# Minibinder interface with a YhcH/YjgK/YiaL family protein

Target, a YhcH/YjgK/YiaL family protein from a Clostridiales bacterium: MIKDKVTYSALYEGVNPGFPAAFAFLKEALSEKKEIGRYELGGGVFALVQSYDTKPEEACKIEAHKKYIDIQCVLKGKELFGVADLSTQTLYEDKFEEKDVAFYHGAVDLLTLTDGDFIVVFPEDAHRPQQGDGSHVEKVVVKVPVL

Starting design, a 93-residue minibinder: QKPYKAVIAFDKNDPNKFKVYVLHLNEAIEEFLKELEEKFGLKKKYDEETESPDPFGSGKASKEEVLKVVKKFSDKISDVKVKENSIVVTFKN

Co-folded model of the target and the binder:
Amino acid sequence: MIKDKVTYSALYEGVNPGFPAAFAFLKEALSEKKEIGRYELGGGVFALVQSYDTKPEEACKIEAHKKYIDIQCVLKGKELFGVADLSTQTLYEDKFEEKDVAFYHGAVDLLTLTDGDFIVVFPEDAHRPQQGDGSHVEKVVVKVPVL
Amino acid sequence: QKPYKAVIAFDKNDPNKFKVYVLHLNEAIEEFLKELEEKFGLKKKYDEETESPDPFGSGKASKEEVLKVVKKFSDKISDVKVKENSIVVTFKN
């Protein structure tokens, strides 16, 4: 897992060939409003621009992906983001084939994401997004293919 | 095991407004949601095509009014946690 500010994203562009396009999109979304929806960035990389109210911990699910790396960035607002090594989690629902997602029980460490914070979660990273006090968040999720 | 839970979250600025989040549906939760719809005007917004964090629906009632409905389903419920701004209801499978 990697957590940093988008202003330092150049440090991580060598991690995967899709990261330069992903971070270029995040910088653009931070500087000008993007409509909610899906954006194709090339090379199988795509972004989801989202807007929602944060929800209580008990309504949040722990998830992981196999085919994509997530780069999640808060554009505006505050979100609590849980992370854990997937090996510490217990699978209860497998949707990998149909949706590239599975759901888990376990403990997570909470991180705070605010404007311009990003987090990278790899297939080995379980994550629990969307937690907060009901306040509004503008978010981007970039899906980058695992090579 | 799958958590068959409904989480009723009350607005911190208006304690008579709530959103419902459902982790997994079963018949008991569907019946419970129908009662909330009939009594408190729960409007469903569920969209299964997206990984949207949107609530299952929203309605108008106080925590006490929602708890009265929860009580009617006690034979189908394994746990109830009442928090400052939410009610967490775990249903039997």

At the start, the binder's strands lie against a target stretch that runs from D53 to K61 and includes the helical residues E58 and A59. The binder's N-terminus and its loop residue H24 reach a second patch, formed by target Y92, E93 and H105. Binder P53 rests on target Y52 and Q130, and binder K12 pairs with target D133.

All structures and outcomes here come from computational prediction of the interface, with nothing measured. Each mutant carries two binder edits and is compared with the reference, meaning the best design so far.

## Target E58 and the nearby loops

For the K83E and V88L mutant, predicted binding shows a loss relative to the reference. Binder K83, on strand 4, packs against target E58 and forms a salt bridge with it. Glutamate gives up both interactions and brings two negative charges together. At binder position 88, on strand 5, leucine touches target E58 just as valine does. Charge repulsion is the likelier cause, although the paired edits cannot be separated. The starting design remains the reference.

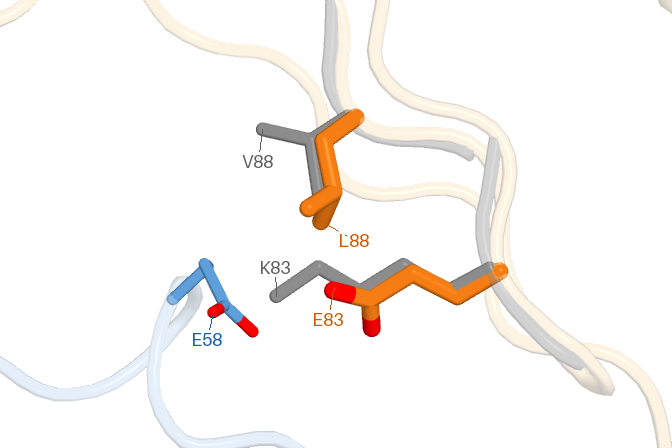
K83E and V88L beside target E58, with old side chains in gray, new ones in orange and target residues in blue. Each close-up shows one of several predicted models, with close polar atoms joined by dashes; the text goes by what most predictions agree on, which may be fewer bonds.

The model gives K5R with E51D improved binding to the target. Binder K5, on strand 1, has no lasting contact, whereas arginine lies against target E58 and hydrogen bonds to its backbone. In a binder loop, E51 sits near the like charge of target E63, and the shorter aspartate stays clear. Added contact and reduced repulsion may both help, even though binder H24 loses its hydrogen bond to target E93 and binder K83 loses its packing on target E58. Both edits enter the reference.

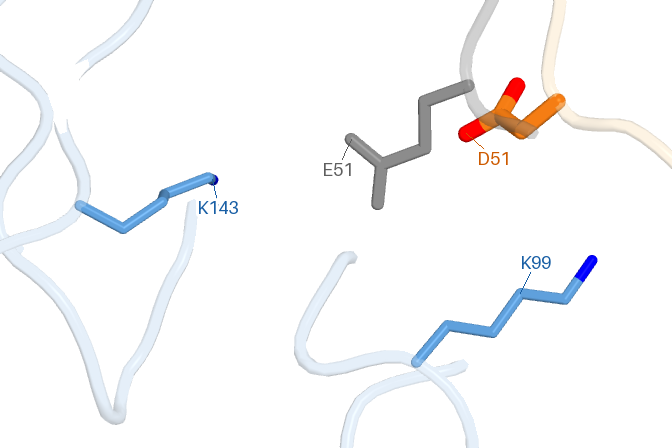
The binder's E51D edit, shown with target K99 and K143.

Placed in the reference, R5N and P53Q seem unfavorable to predicted binding. Asparagine at binder position 5 keeps none of arginine's contacts with target E58. In place of the loop proline, glutamine leaves target Y52, hydrogen bonds to target K55, E63 and the K61 backbone, and packs against target K61, P129 and Q130. The binder also shifts, so that its K2 no longer packs on target Y92, nor its Y21 on target P56. The new polar contacts apparently fail to repay these losses, and the reference is kept.

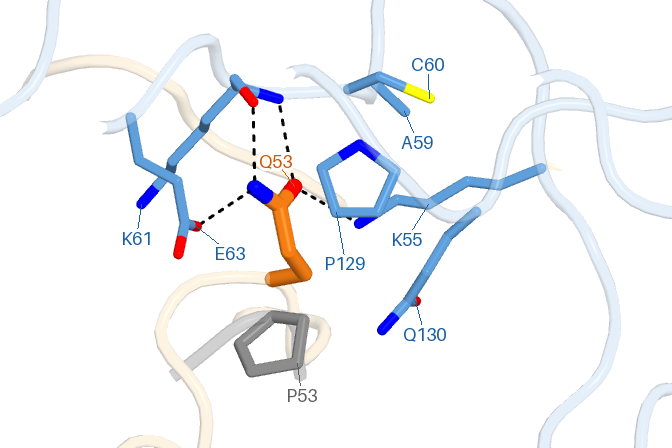
P53Q with the old binder laid onto the new pose, near target K55, K61, E63, P129 and Q130.

The H24N and V66I mutant yields a predicted gain over the reference. Binder H24 lies against target Y92, while the smaller asparagine only grazes target K61 and E93. Binder position 66, in helix 2, makes no sustained contact as either valine or isoleucine. Binder K83 recovers its packing on target E58, but the contacts at the edited positions do not explain the gain. Both edits are carried forward.

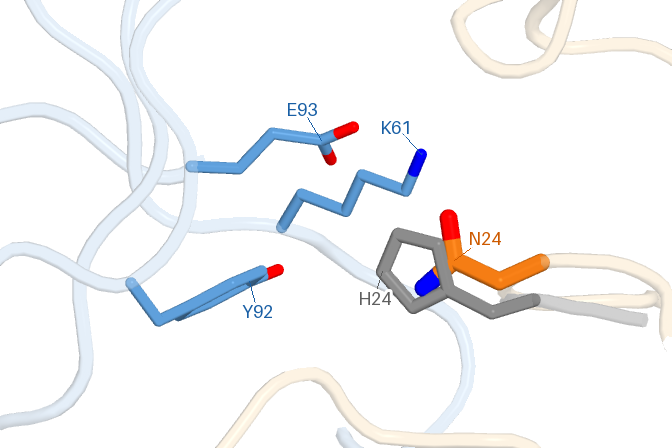
H24N among target K61, Y92 and E93.

## The binder's N-terminus and central contacts

For K2Y with Y21P, the model predicts severely impaired binding. The mutant has no reliable placement on the target, so only the old contacts can be read. Binder K2 packs against target Y92 and E93 and forms a salt bridge with E93, which tyrosine cannot reproduce. Binder Y21, on strand 2, covers target K55, P56 and A59. Proline removes that broad ring and lacks the backbone NH used in strand pairing, so it may also disturb the fold. Either edit could be responsible, and neither is kept.

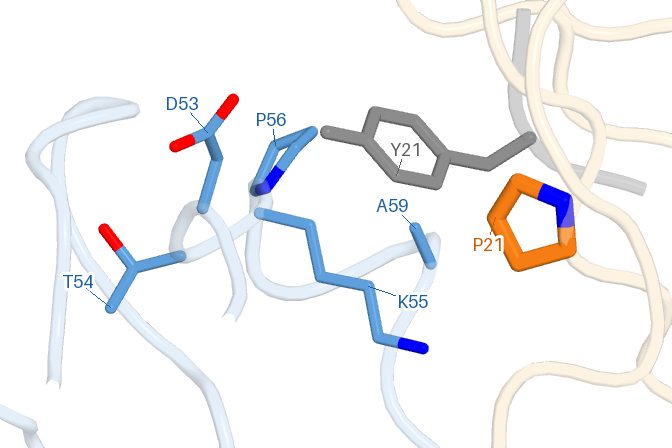
Y21P and the target stretch comprising D53, T54, K55, P56 and A59.

In the prediction, P3D together with V88I appears to work against binding. Binder P3 rests on the rings of target Y92 and H105, a good setting for proline's nonpolar surface. Aspartate keeps only a faint contact with H105. Isoleucine at binder position 88 still touches target E58, though binder K83 stops packing there. Lost packing at either patch could account for the decline, and the reference stands.

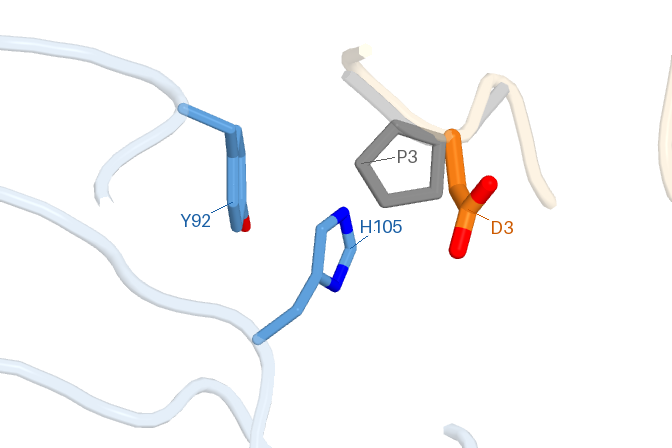
P3D next to target Y92 and H105.

With Q1R and K83R, predicted binding is roughly at parity with the reference. The binder's first residue hydrogen bonds to target H105 through its backbone, which arginine does as readily as glutamine. At binder position 83, arginine preserves lysine's packing and salt bridge with target E58. Set beside the K83E mutant, this suggests that a positive charge matters more than which residue supplies it. The reference does not change.

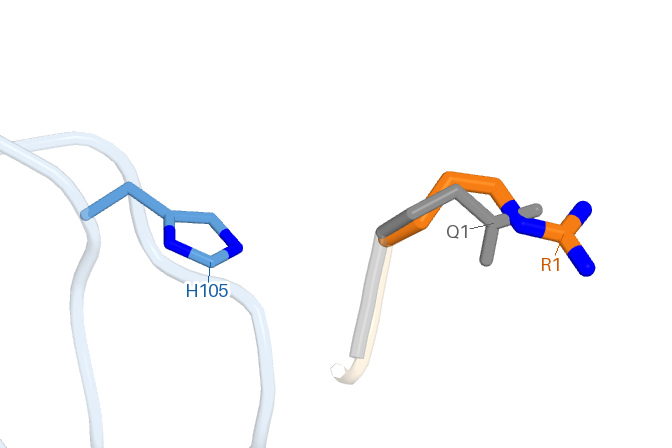
Q1R beside target H105.

Modelled binding is impaired for L23N with E49Q. Binder L23, in the loop after strand 2, packs against target A59 and K61. Asparagine retains K61 but loses A59, and binder R5 also stops packing on target E58. Binder position 49 has no persistent contact before or after. A polar amide is probably a poorer partner than leucine for the methyl group of alanine. These edits are dropped.

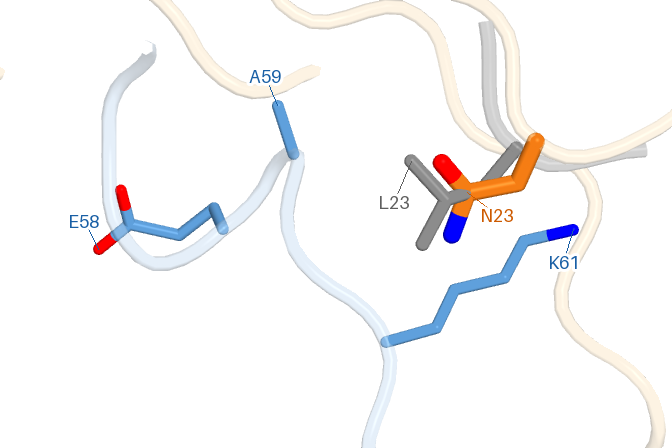
L23N facing target E58, A59 and K61.

## Target Y52 and the neighbouring surface

N24H and P53G look unfavorable to predicted binding when added to the reference. Histidine at binder position 24 trades asparagine's glancing contacts for packing and a hydrogen bond with target Y92. Glycine at binder position 53 loses proline's packing on target Y52 and merely brushes target K55 and Q130. Glycine may also loosen the loop, but the histidine cannot be cleared of blame, since the earlier mutant that removed it is predicted to bind better. The reference is retained.

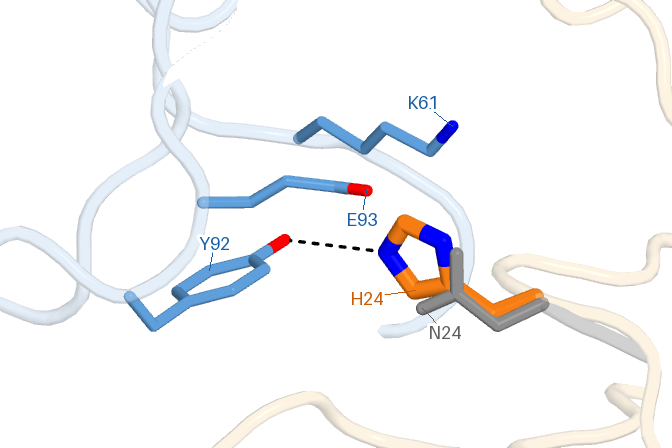
N24H with target K61, Y92 and E93.

The Q1E and P53L mutant comes out about level with the reference in predicted binding. Glutamate at binder position 1 keeps the backbone hydrogen bond to target H105, so neutral, positive and negative side chains all support that contact. Leucine at binder position 53 maintains packing on target Y52 and also reaches target Q50. Unlike glutamine or glycine, it preserves a nonpolar contact with the tyrosine, which may be why it is tolerated. Neither edit is adopted.

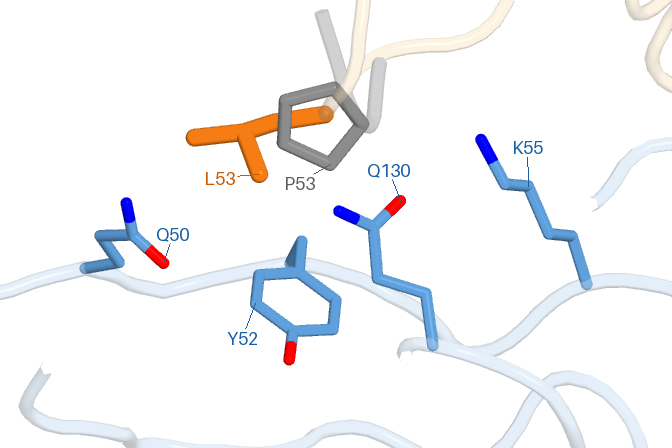
P53L amid target Q50, Y52, K55 and Q130.

The model reports impaired binding for V7I with T50S. On strand 1, isoleucine at binder position 7 meets the same target residues as valine: P56, E58 and A59. Binder loop residue T50 lightly touches target K61 and K95, and serine grazes only K61. The larger changes are elsewhere, as binder R5 loses its hydrogen bond and packing with target E58, and binder K12 loses its packing on target D133. The extra bulk at position 7 may nudge the strand out of place, though this mutant does not isolate that effect. The reference stays.

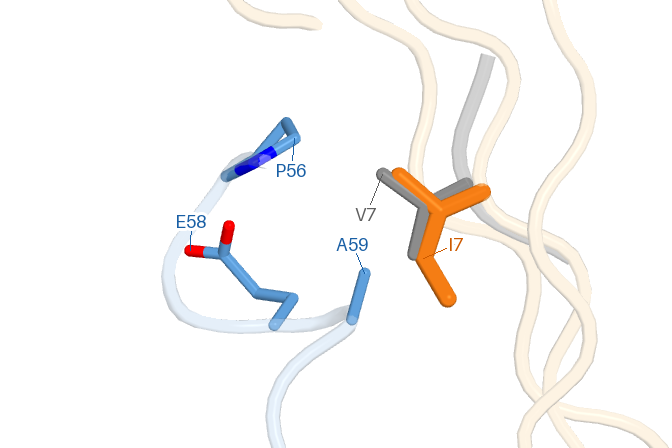
V7I against target P56, E58 and A59.

## The charged edges and target Y92

Introducing K2L and K12E seems strongly unfavorable to predicted binding. Leucine at binder position 2 still packs on target Y92 but gives up the packing and salt bridge with target E93. At binder loop position 12, glutamate ends the salt bridge to target D133 and hardly contacts it. The binder moves, gaining a backbone hydrogen bond from its D51 to target Q50. Meanwhile binder P3 leaves target Y92 and H105, and binder R5 loses its hydrogen bond to target E58. Removing two salt bridges plausibly unsettles the pose, and the edits are discarded.

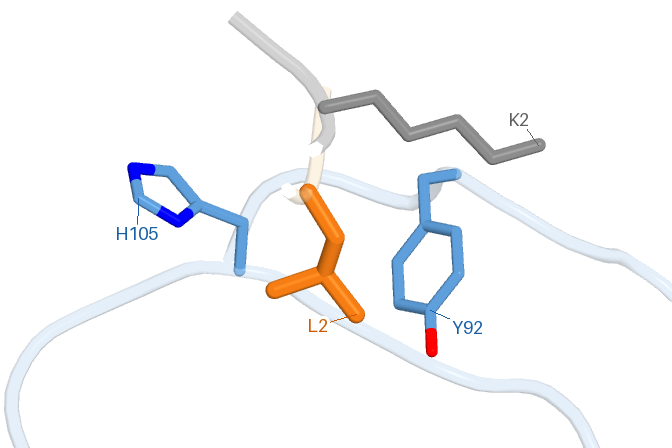
K2L with the old binder laid onto the new pose, beside target Y92 and H105.

Pairing K2L with S86G gives a large predicted loss relative to the reference. Binder L2 lies on target Y92 and H105, with no link to target E93. Binder P3 again loses both rings, and binder R5 again loses its hydrogen bond. Binder position 86 makes no regular contact as serine or glycine, although glycine could weaken strand 5. The same losses in both K2L mutants point to the lysine as an anchor for the N-terminus. The reference is unchanged.

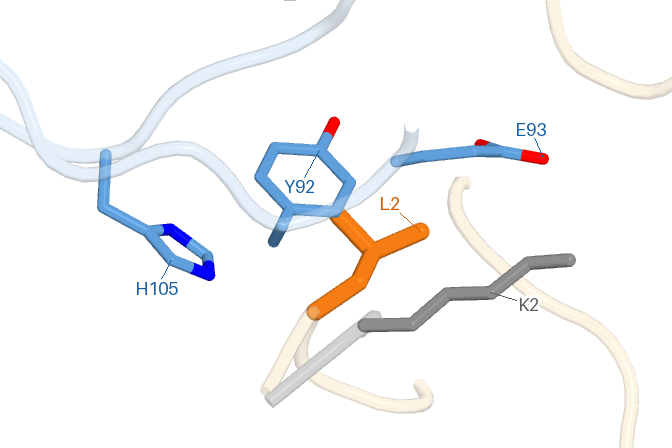
K2L near target Y92, E93 and H105.

Modelled binding is essentially unaltered by K12L with T50K. Binder L12 keeps the packing on target D133 without the salt bridge. Lysine at binder position 50 loses threonine's faint contacts with target K61 and K95 and forms no lasting new ones. The salt bridge from binder position 12 therefore looks dispensable, at least in this pairing. The reference is kept.

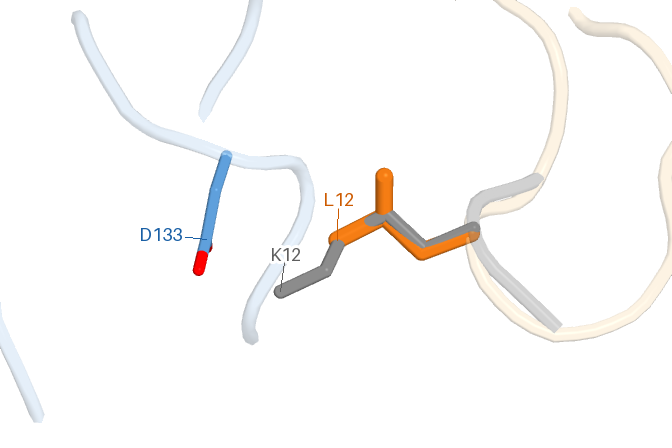
K12L alongside target D133.

In the reference, N24Y and T50E appear favorable to predicted binding. Where asparagine only skims the surface, binder Y24 packs against target K61, Y92 and E93 and hydrogen bonds to the last two. Binder E50 replaces threonine's light contacts with salt bridges to target K95 and K99. A large ring with a polar tip seems to suit the first patch, and an acid complements the two lysines. Both may contribute, and this mutant becomes the reference.

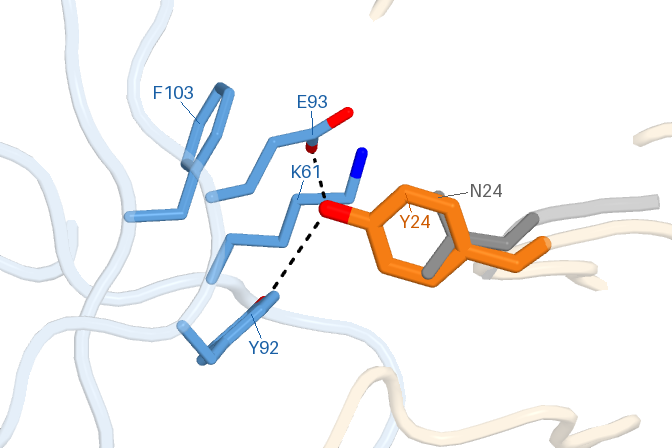
N24Y surrounded by target K61, Y92, E93 and F103.

For Y24F with P53D, the predicted result is a large loss relative to the reference. Without the hydroxyl, binder F24 still packs on target K61 and Y92 but loses both hydrogen bonds and its packing on target E93. Aspartate at binder position 53 holds no contact where proline covers target Y52 and Q130. Binder K12 also stops packing on target D133. Two patches weaken at once, so the loss cannot be assigned to one edit, and neither is kept.

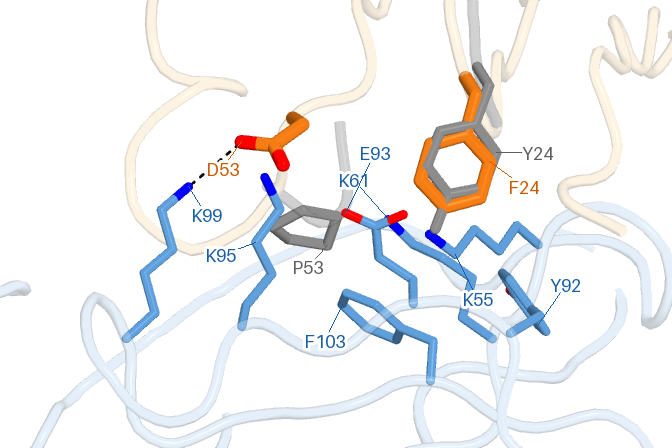
Y24F and P53D, shown with target K55, K61, Y92, E93, K95, K99 and F103.

## The interface as a whole

The best design overall is the N24Y and T50E mutant, which differs from the start by K5R, H24Y, T50E, E51D and V66I. It is predicted to bind far better than the starting design, and its interface is modelled with confidence.

Final sequence: QKPYRAVIAFDKNDPNKFKVYVLYLNEAIEEFLKELEEKFGLKKKYDEEEDSPDPFGSGKASKEEILKVVKKFSDKISDVKVKENSIVVTFKN

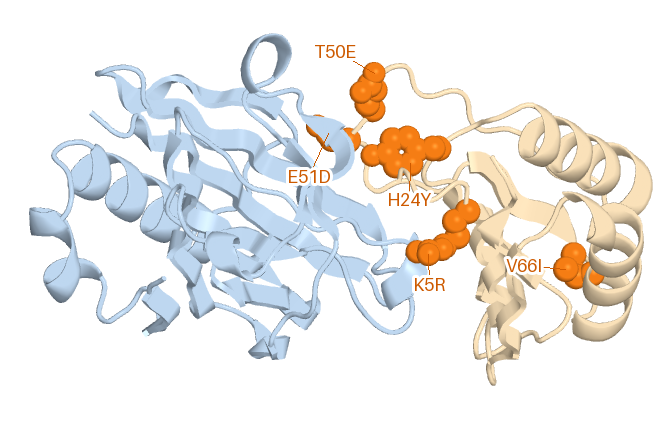
The whole final complex, with the target in pale blue, the binder in pale orange and side chains that differ from the start as orange spheres.

Around target P56, E58 and A59, the predictions favor close packing from binder V7, Y21 and L23, with arginine at position 5 and lysine or arginine at 83 to engage E58. At target Y92, E93 and H105, they favor binder K2, P3 and a tyrosine at 24, which offers both a ring and a hydroxyl. They also favor an acid at binder position 50 for target K95 and K99, aspartate at 51 to stay clear of target E63, and proline or leucine at 53 to cover target Y52. Binder position 1 accepts either charge, and position 12 tolerates leucine.

The predictions argue against replacing binder K2, putting an acid at 3 or 83, proline at 21 or asparagine at 5 or 23, and using glycine or a polar residue at 53. Mutants with larger side chains at binder positions 7 or 88 also fare worse. Because every edit comes with a partner, these preferences are inferences, and they are firmest where several mutants agree, as at binder positions 2 and 53.